# Antibody Fv design against a Desulfovibrio phage tail assembly chaperone-like domain-containing protein

Target sequence: MAARASRLRAARDALLAATDKFMLADYPISSAELVEVKSYRQMLRDLPAQEGAPFDGGGDDTPWPAIPQL

Starting Fv, with each chain numbered sequentially: VH: QVQLQQSGADLVRPGASVKLSCTASGFTFTNYPMHWVKQRPEQGLEWIGRIKPKTGKTKYAPKFQDKATLTADTSSNTAYLQLSSLTSEDTAVYYCGRGNPMSSWGQGTTLTVSS VL: DIVMTQSQKLMSTSVGDRVSITCKASQIVGMFVAWYQQKPGQSPKPLIYLTSFRHTGVPDRFTGSGSGTDFTLTINNVQSDDLADYFCLQLFYGPNTFGAGTKLELK

Co-folded model of the target and the binder:
């Protein structure tokens, strides 16, 4: 439980960090694409509190949100 | 146990349409995106698109935008790939897969388009 | 579309060797790279996701690395069971795109 929860948060934080650049005000991204990235990031933030968390701790059975497909 | 069972091999004529199925078991179908991938020996693996079963929202590779239609039936836990206006270029093995990235793959469906 | 280039189509190796399979993206894709193994007549099997995370049940001798545009799947202590085709995939920029594959065979 605690170890899986820590691994889930670590993997989730890595995905947030990988998408931080899209939040910069001057990043060249369309309004529609920005909405998708924001939604993805919010679903990532919500994942550890989702029913059934921490799942398998960020592995294959973790219900990762759909990647934006920019 | 996670399973994706795809429909059987199909032989069809040019100009027809076909609907391939992928039935899920062993997981909550609506929690995971479902992807479709085409494989040919000379062209390798090509991502067709994905569907979010809960909402029905789709994304397609541009190459497949006018060829493929993805649907999902949450009452039967089944994802579908419809291919229209078939040509010999559509002869391939088609896979469904669950997740981001695809962590579970179906066994594949061989489609042969021949006159 | 982002092109994922696996410059080596065929690699010959011996059991016990270390093999590195490379994949180069035509633009920066960050950490959103996965690796798959495929044996004849079988579906692809997931090995690595998010550049370096092993899929459940994948042996420690498979490691993924890389950043930006340059990605590597390394197989330490190659076993006969590792003889297969290997594909990289980028999955953040639409459309998702696969490398053309690298076949690993015994010398």
């Amino acid at each position: 439980m605690a170890a899986r929860a820590s691994r889930l948060r670590a993997a989730r934080d890595a995905l947030l960090a990988a998408t931080d650049k899209f939040m910069l005000a001057d990043y060249p991204i369309s309004s529609a694409e920005l909405v998708e990235v924001k939604s993805y990031r919010q679903m990532l933030r919500d994942l550890p509190a989702q029913e059934g968390a921490p799942f398998d701790g960020g592995g294959d059975d973790t219900p990762w949100p759909a990647i934006p497909q920019l | 146990q996670v399973q994706l069972q795809q429909s059987g091999a199909d032989l069809v004529r040019p100009g027809a349409s076909v609907k391939l199925s992928c039935t899920a078991s062993g997981f909550t179908f609506t929690n995971y995106p479902m992807h479709w991938v085409k494989q040919r020996p000379e062209q390798g693996l090509e991502w067709i698109g994905r569907i979010k079963p809960k909402t029905g929202k789709t994304k397609y590779a541009p190459k497949f935008q006018d060829k493929a239609t993805l649907t999902a039936d949450t009452s039967s836990n089944t994802a579908y790939l419809q291919l229209s206006s078939l040509t010999s270029e559509d002869t391939a093995v088609y896979y469904c897969g669950r997740g981001n990235p695809m962590s579970s793959w179906g066994q594949g469906t061989t489609l042969t388009v021949s006159s | 579309d982002i092109v994922m280039t696996q410059s080596q189509k065929l690699m010959s190796t011996s059991v016990g060797d270390r093999v590195s399979i490379t994949c180069k993206a035509s633009q920066i894709v960050g950490m959103f790279v996965a690796w798959y193994q495929q044996k004849p007549g079988q579906s692809p099997k997931p090995l690595i996701y998010l550049t370096s995370f092993r899929h459940t049940g994948v042996p420690d001798r498979f490691t993924g690395s890389g950043s930006g545009t340059d990605f590597t799947l390394t197989i330490n202590n190659v076993q006969s069971d590792d003889l297969a085709d290997y594909f990289c995939l980028q999955l953040f920029y639409g459309p998702n795109t696969f490398g053309a594959g690298t076949k690993l065979e015994l010398k």

All structures and changes in binding described here came from computational prediction, and none was observed in an experiment.

Step 1. Heavy-chain Pro33→Leu and light-chain Phe92→Ser together ranked worse than the starting design, which remained the incumbent. Pro33, in CDR-H1, had rested on target Ala66. Phe92, in CDR-L3, had packed against target Thr19, Phe22, Ile67, Pro68 and Leu70, with backbone hydrogen bonds to Gln69 and Leu70. The variant could not be placed reliably. A small polar serine probably covered that largely hydrophobic patch poorly, although either edit could have been responsible.

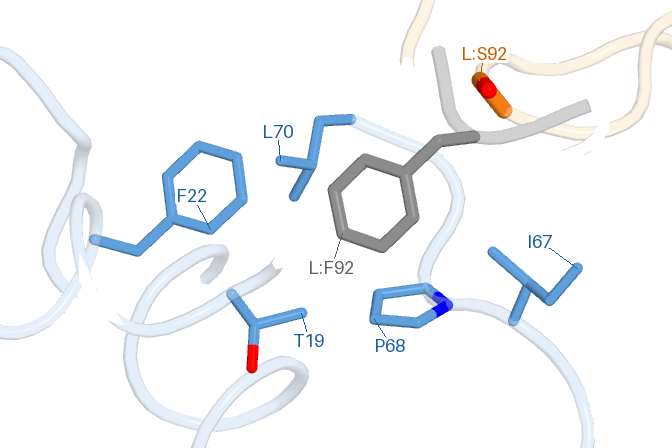
Light-chain Phe92→Ser near target Thr19, Phe22, Ile67, Pro68 and Leu70, with the old side chain in gray, the new one in orange and target residues in blue. In every panel, a dashed line is a polar contact in that particular model; the description keeps to bonds found in a majority of the models.

Step 2. Heavy-chain Arg98→Pro weakened the modelled interaction and was dropped. This CDR-H3 arginine had formed a salt bridge with target Asp61 and a hydrogen bond to the backbone of Asp60. No dependable pose emerged for the variant. Proline offers neither a positive charge nor a hydrogen-bond donor, so it presumably left the acidic loop without a partner, and it may also have distorted CDR-H3.

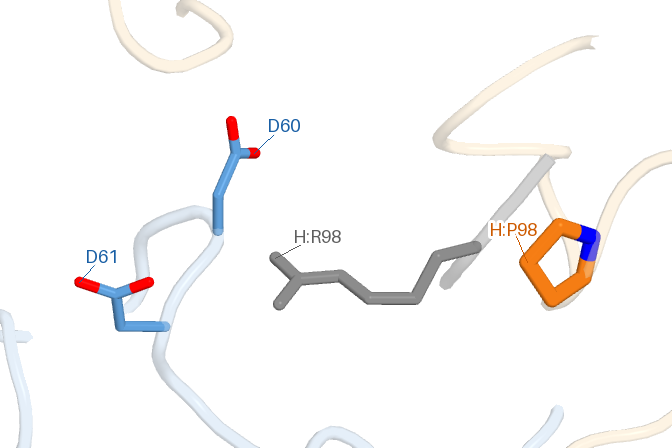
Heavy-chain Arg98→Pro beside target Asp60 and Asp61.

Step 3. With light-chain Gly94→Asn, predicted affinity increased, and the variant became the incumbent. The glycine, in CDR-L3, had made a backbone hydrogen bond with target Leu70. Asparagine gave up that bond and packed against target Gln69 instead. Having a side chain against the end of the target chain apparently more than repaid the loss.

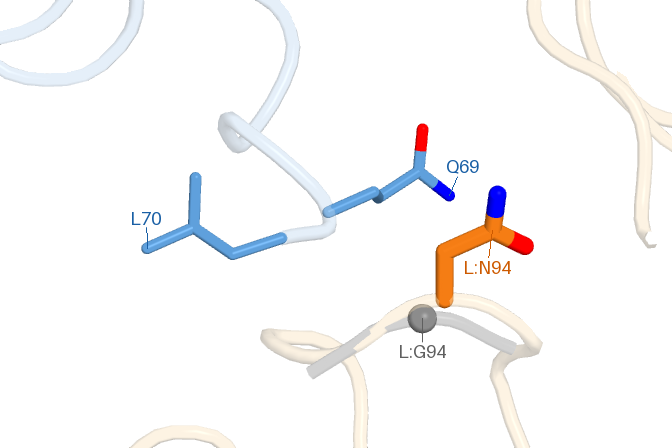
Light-chain Gly94→Asn beside target Gln69 and Leu70.

Step 4. Heavy-chain Lys59→Glu ranked far worse and was discarded. In the incumbent, this CDR-H2 lysine formed a salt bridge with target Glu36, lay against Gln69 and hydrogen-bonded to its backbone. The variant's position on the target was uncertain, but the charge reversal suggested a cause: glutamate would repel Glu36 and could not donate the hydrogen bond.

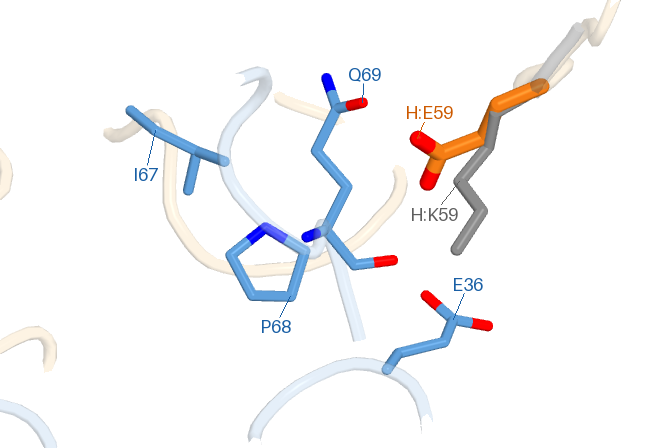
Heavy-chain Lys59→Glu, laid onto the earlier design's pose, near target Glu36, Ile67, Pro68 and Gln69.

Step 5. Predicted affinity decreased sharply with light-chain Tyr93→Arg, so the tyrosine stayed. In the incumbent, this CDR-L3 residue packed on target Leu70. A flexible, charged arginine was plausibly a poor substitute for a flat ring against leucine, though the variant yielded no trustworthy pose in which to check this.

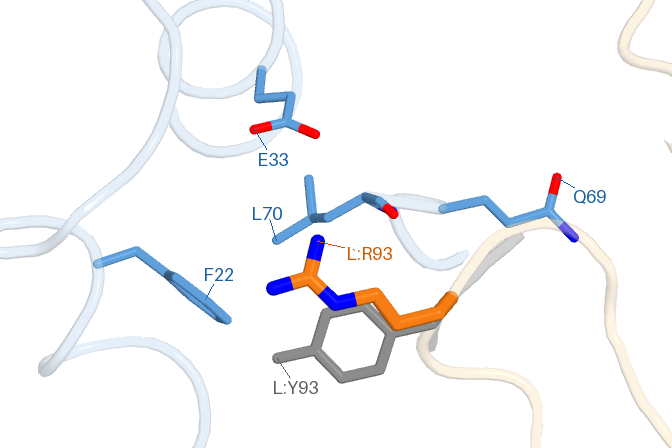
Light-chain Tyr93→Arg near target Phe22, Glu33, Gln69 and Leu70.

Step 6. Heavy-chain Pro101→Phe strengthened the modelled interaction and was carried forward. The proline, in CDR-H3, had made no consistent contact with the target, whereas phenylalanine packed on target Trp64. Elsewhere, heavy-chain Lys59 stopped packing on target Gln69. The gain could have come from the new hydrophobic contact, from freeing the loop of proline's backbone constraint, or from both.

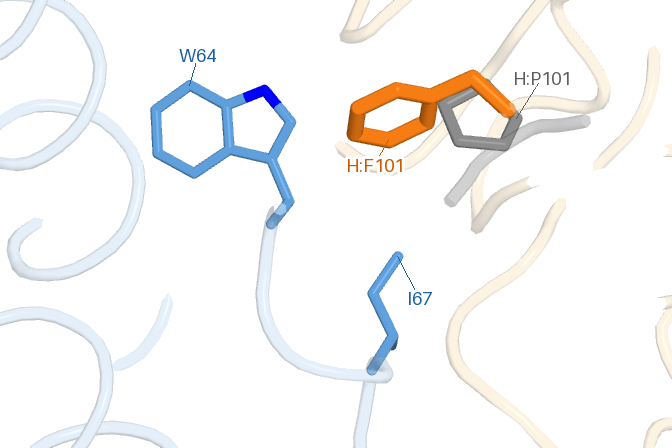
Heavy-chain Pro101→Phe near target Trp64 and Ile67.

Step 7. Heavy-chain Asn100→Ala ranked better and gave the next incumbent. The asparagine, also in CDR-H3, had hydrogen-bonded to the backbone of target Pro65 and Ile67 and packed on Ala66 and Ile67. Alanine lost those bonds and the Ala66 contact, but kept Ile67 and picked up Trp64. A smaller side chain may have let the loop sit more comfortably against these hydrophobic target residues.

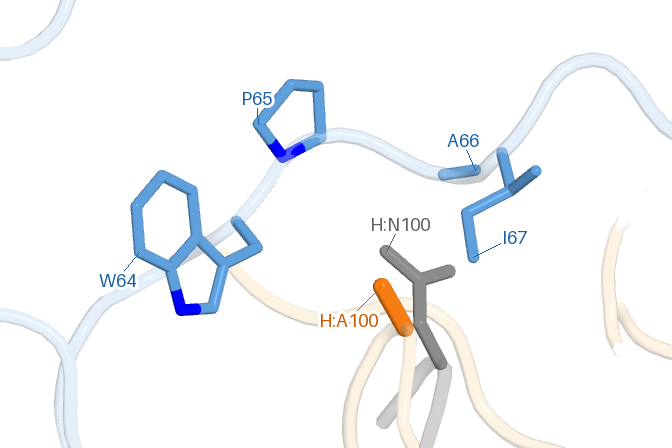
Heavy-chain Asn100→Ala beside target Trp64, Pro65, Ala66 and Ile67.

Step 8. The modelled interaction got weaker with light-chain Tyr93→Met, and the edit was not kept. Methionine still packed on target Leu70, but light-chain Phe92 lost target Ile67 and Pro68, and heavy-chain Arg50 lost its hydrogen bond to target Gln69. Light-chain Thr56 gained a hydrogen bond to target Asp56, and light-chain Leu91 reached target Ile67, without making up the difference. Taken with step 5, this suggested that the rigid tyrosine ring helped position its neighbours in a way that flexible side chains did not.

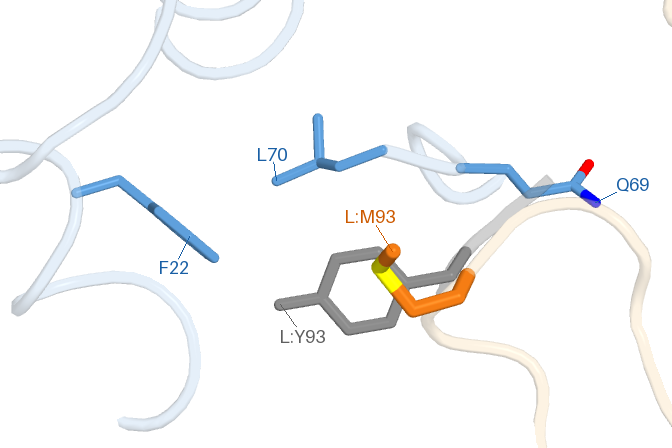
Light-chain Tyr93→Met near target Phe22, Gln69 and Leu70.

Step 9. Heavy-chain Pro33→Thr with light-chain Phe92→Met left predicted affinity essentially unchanged, and the incumbent stood. Threonine rested on target Ala66 as proline had. Methionine kept target Phe22 and Leu70, including the backbone bond to Leu70, but lost Thr19, Ile67, Pro68 and the backbone bond to Gln69. Hydrophobic cover of Phe22 and Leu70 may have been enough, although the effects of the two edits could not be separated.

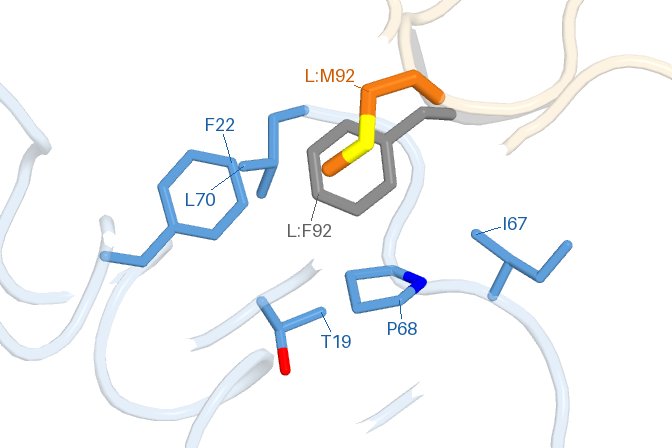
Light-chain Phe92→Met near target Thr19, Phe22, Ile67, Pro68 and Leu70.

Step 10. Heavy-chain Lys52→Leu and Ala100→Ser together ranked about level with the incumbent and were not adopted. In CDR-H2, leucine packed on target Ala66 just as lysine had, a contact that needs no charge. Serine kept target Ile67 and traded packing on Trp64 for hydrogen bonds to the backbone of Trp64 and Pro65. A small polar residue thus appeared acceptable at heavy-chain position 100, at least in this pairing.

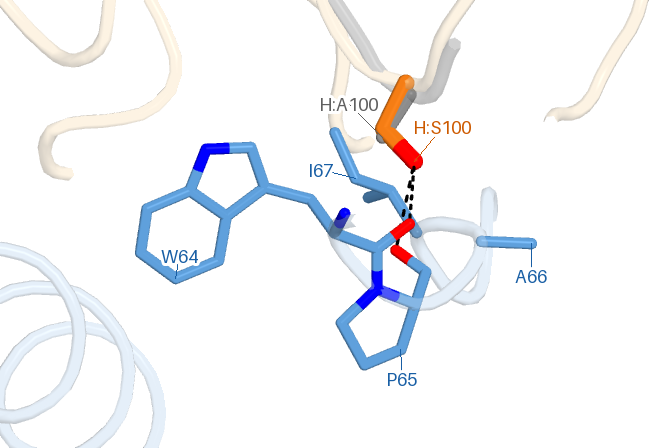
Heavy-chain Ala100→Ser beside target Trp64, Pro65, Ala66 and Ile67.

Step 11. Heavy-chain Ala100→Ile made the modelled interaction much weaker and was rejected. Isoleucine touched target Trp64 and Ile67, as alanine had, but contacts slipped elsewhere. Heavy-chain Lys59 lost its salt bridge to target Glu36, heavy-chain Phe101 left target Ile67, and light-chain His55 no longer packed on target Asp60. Light-chain Tyr93 did gain a hydrogen bond to target Lys21. The bulky, branched side chain probably shifted the whole fit, consistent with a tight space suited to alanine or serine.

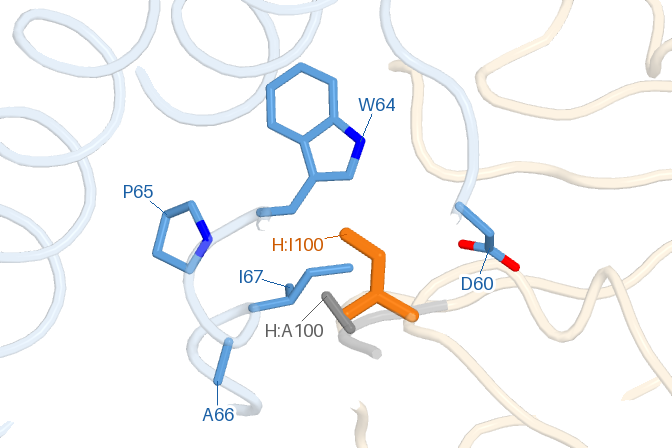
Heavy-chain Ala100→Ile near target Asp60, Trp64, Pro65, Ala66 and Ile67.

Step 12. Predicted affinity held steady with heavy-chain Phe101→Ile, and phenylalanine was retained. The ring had packed on target Trp64 and Ile67, while isoleucine only grazed Gly59 and Trp64. Light-chain Met31, in CDR-L1, gained packing on target Ala14 and Leu15, which may have compensated. The result also suggested that the benefit in step 6 did not depend on an aromatic ring alone.

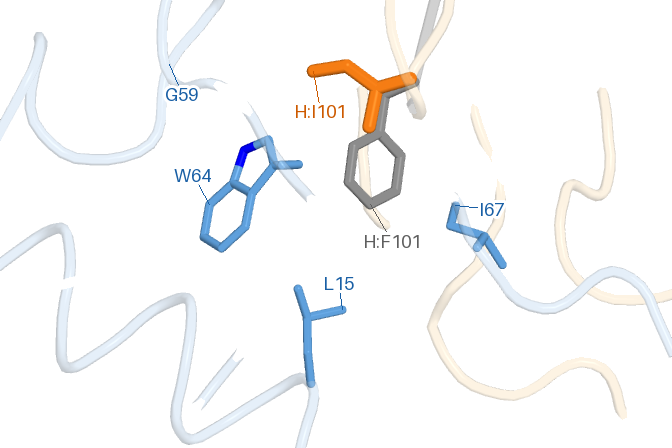
Heavy-chain Phe101→Ile near target Leu15, Gly59, Trp64 and Ile67.

Step 13. Light-chain His55→Asn made no real difference to the ranking, so the histidine stayed. In CDR-L2, it had both packed on and hydrogen-bonded to target Asp60. Asparagine, which can also donate to a carboxylate, kept the bond without the packing. The ring itself therefore seemed to contribute little.

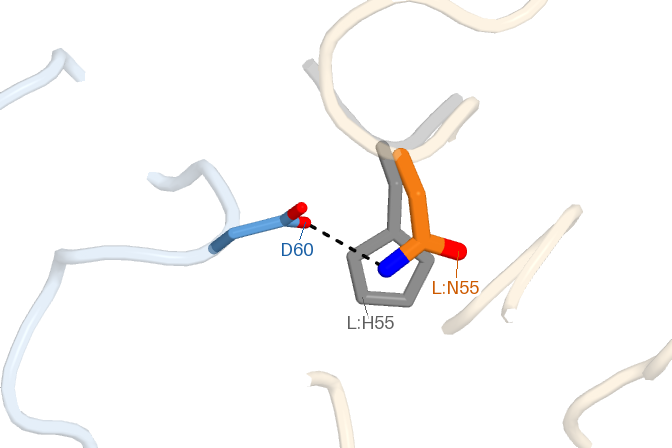
Light-chain His55→Asn beside target Asp60.

Step 14. With light-chain Phe32→Tyr, the modelled interaction was about as strong as before, and the incumbent was unchanged. Both rings, in CDR-L1, packed on target Leu15, Ala18, Thr19, Tyr40 and Ile67. The added hydroxyl hydrogen-bonded to target Tyr40 and the backbone of Leu15. A hydroxyl must shed water to enter an interface, and that cost may have cancelled what the new bonds offered.

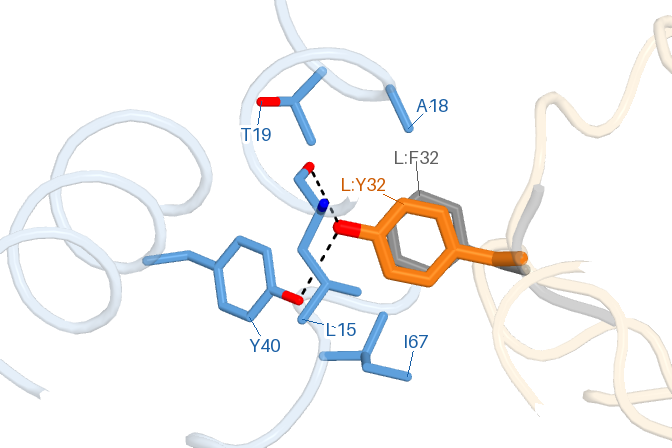
Light-chain Phe32→Tyr among target Leu15, Ala18, Thr19, Tyr40 and Ile67.

Step 15. Heavy-chain Ser103→Leu and light-chain Leu50→Ile together increased predicted affinity, and both entered the incumbent. The CDR-H3 leucine still packed on target Asp60 but lacked serine's hydrogen bond to its backbone. The CDR-L2 isoleucine packed on target Leu15, as leucine had. Around target Asp60, heavy-chain Arg98 gained packing and a salt bridge and heavy-chain Ser104 gained a hydrogen bond, while light-chain His55 lost its bond. Heavy-chain Ala100 also lost target Trp64. Better pairing of the aspartate's charge was a plausible explanation, but neither edit could be credited alone.

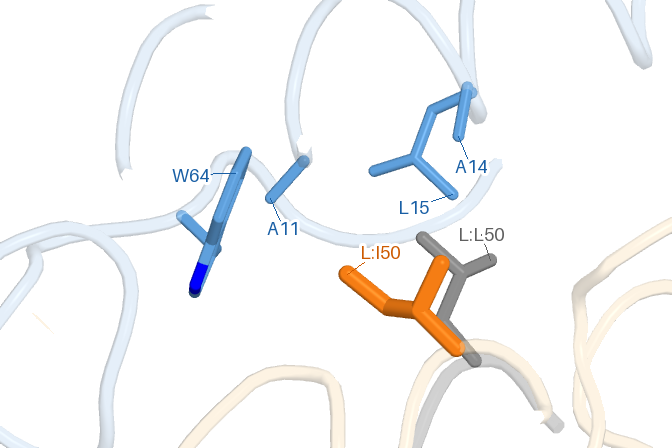
Light-chain Leu50→Ile near target Ala11, Ala14, Leu15 and Trp64.

Step 16. Heavy-chain Phe101→Pro, a return to the starting residue, ranked far worse and was discarded. Phenylalanine by now packed on target Leu15, Trp64 and Ile67, of which proline kept only Trp64. Heavy-chain Arg98 stopped packing on target Asp60, and heavy-chain Tyr32 let go of target Asp61, bonding to the backbone of Thr62 instead. Light-chain His55 regained its bond to target Asp60. Since isoleucine had been tolerated with little contact, proline's constraint on the loop probably mattered as well as the lost packing.

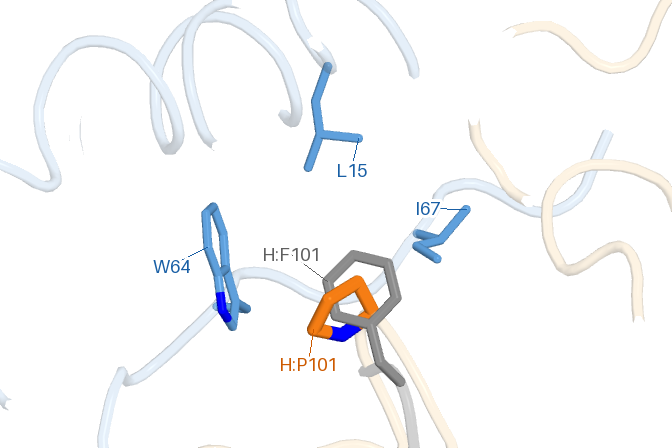
Heavy-chain Phe101→Pro near target Leu15, Trp64 and Ile67.

Step 17. Heavy-chain Phe101→His brought no clear change in predicted affinity and was not taken up. The smaller, more polar ring kept target Leu15 and Trp64 but lost Ile67, while heavy-chain Ala100 regained target Trp64. The position thus seemed to accept quite different side chains, with proline the exception among those tried.

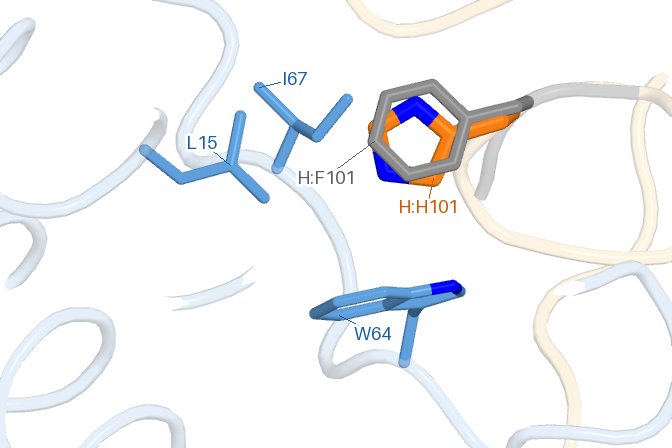
Heavy-chain Phe101→His near target Leu15, Trp64 and Ile67.

The best design overall was the incumbent from step 15, carrying heavy-chain Asn100→Ala, Pro101→Phe and Ser103→Leu, and light-chain Leu50→Ile and Gly94→Asn. It ranked far better than the starting design, and its interface was predicted with confidence.

Final sequence: VH: QVQLQQSGADLVRPGASVKLSCTASGFTFTNYPMHWVKQRPEQGLEWIGRIKPKTGKTKYAPKFQDKATLTADTSSNTAYLQLSSLTSEDTAVYYCGRGAFMLSWGQGTTLTVSS VL: DIVMTQSQKLMSTSVGDRVSITCKASQIVGMFVAWYQQKPGQSPKPLIYITSFRHTGVPDRFTGSGSGTDFTLTINNVQSDDLADYFCLQLFYNPNTFGAGTKLELK

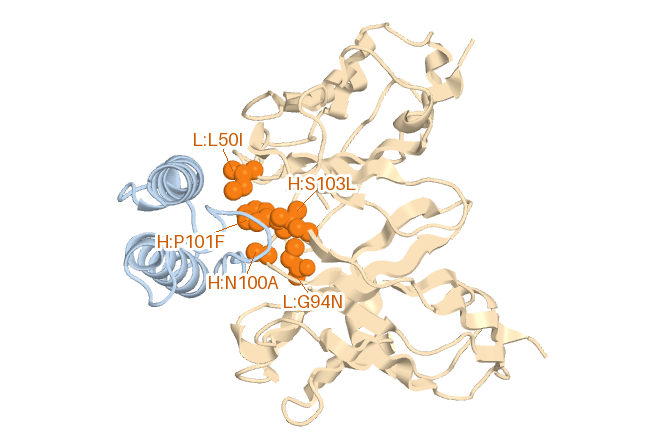
The whole final complex, with the target in pale blue, the binder in pale orange and side chains that differ from the start as orange spheres.

The predictions favored a binder that covered the target's hydrophobic surface and met its acidic residues with positive charge. Heavy-chain Arg98 paired with target Asp60 and Asp61, and heavy-chain Lys59 with target Glu36. Between them, the surface around target Leu15, Trp64 and Ile67 suited a small residue at heavy-chain 100, a residue such as Phe, Ile or His at heavy-chain 101, and Phe or Tyr at light-chain 32. Heavy-chain Leu103 and light-chain Ile50 were favored as a pair.

At the end of the target chain, around Gln69 and Leu70, the predictions favored a large hydrophobic residue at light-chain 92, tyrosine at 93 and asparagine over glycine at 94. They disfavored proline at heavy-chain 98 or 101, negative charge at heavy-chain 59, branched bulk at heavy-chain 100, and arginine or methionine at light-chain 93. Extra hydrogen bonds did not by themselves raise predicted affinity, and the fit of the surrounding loops appeared to matter more.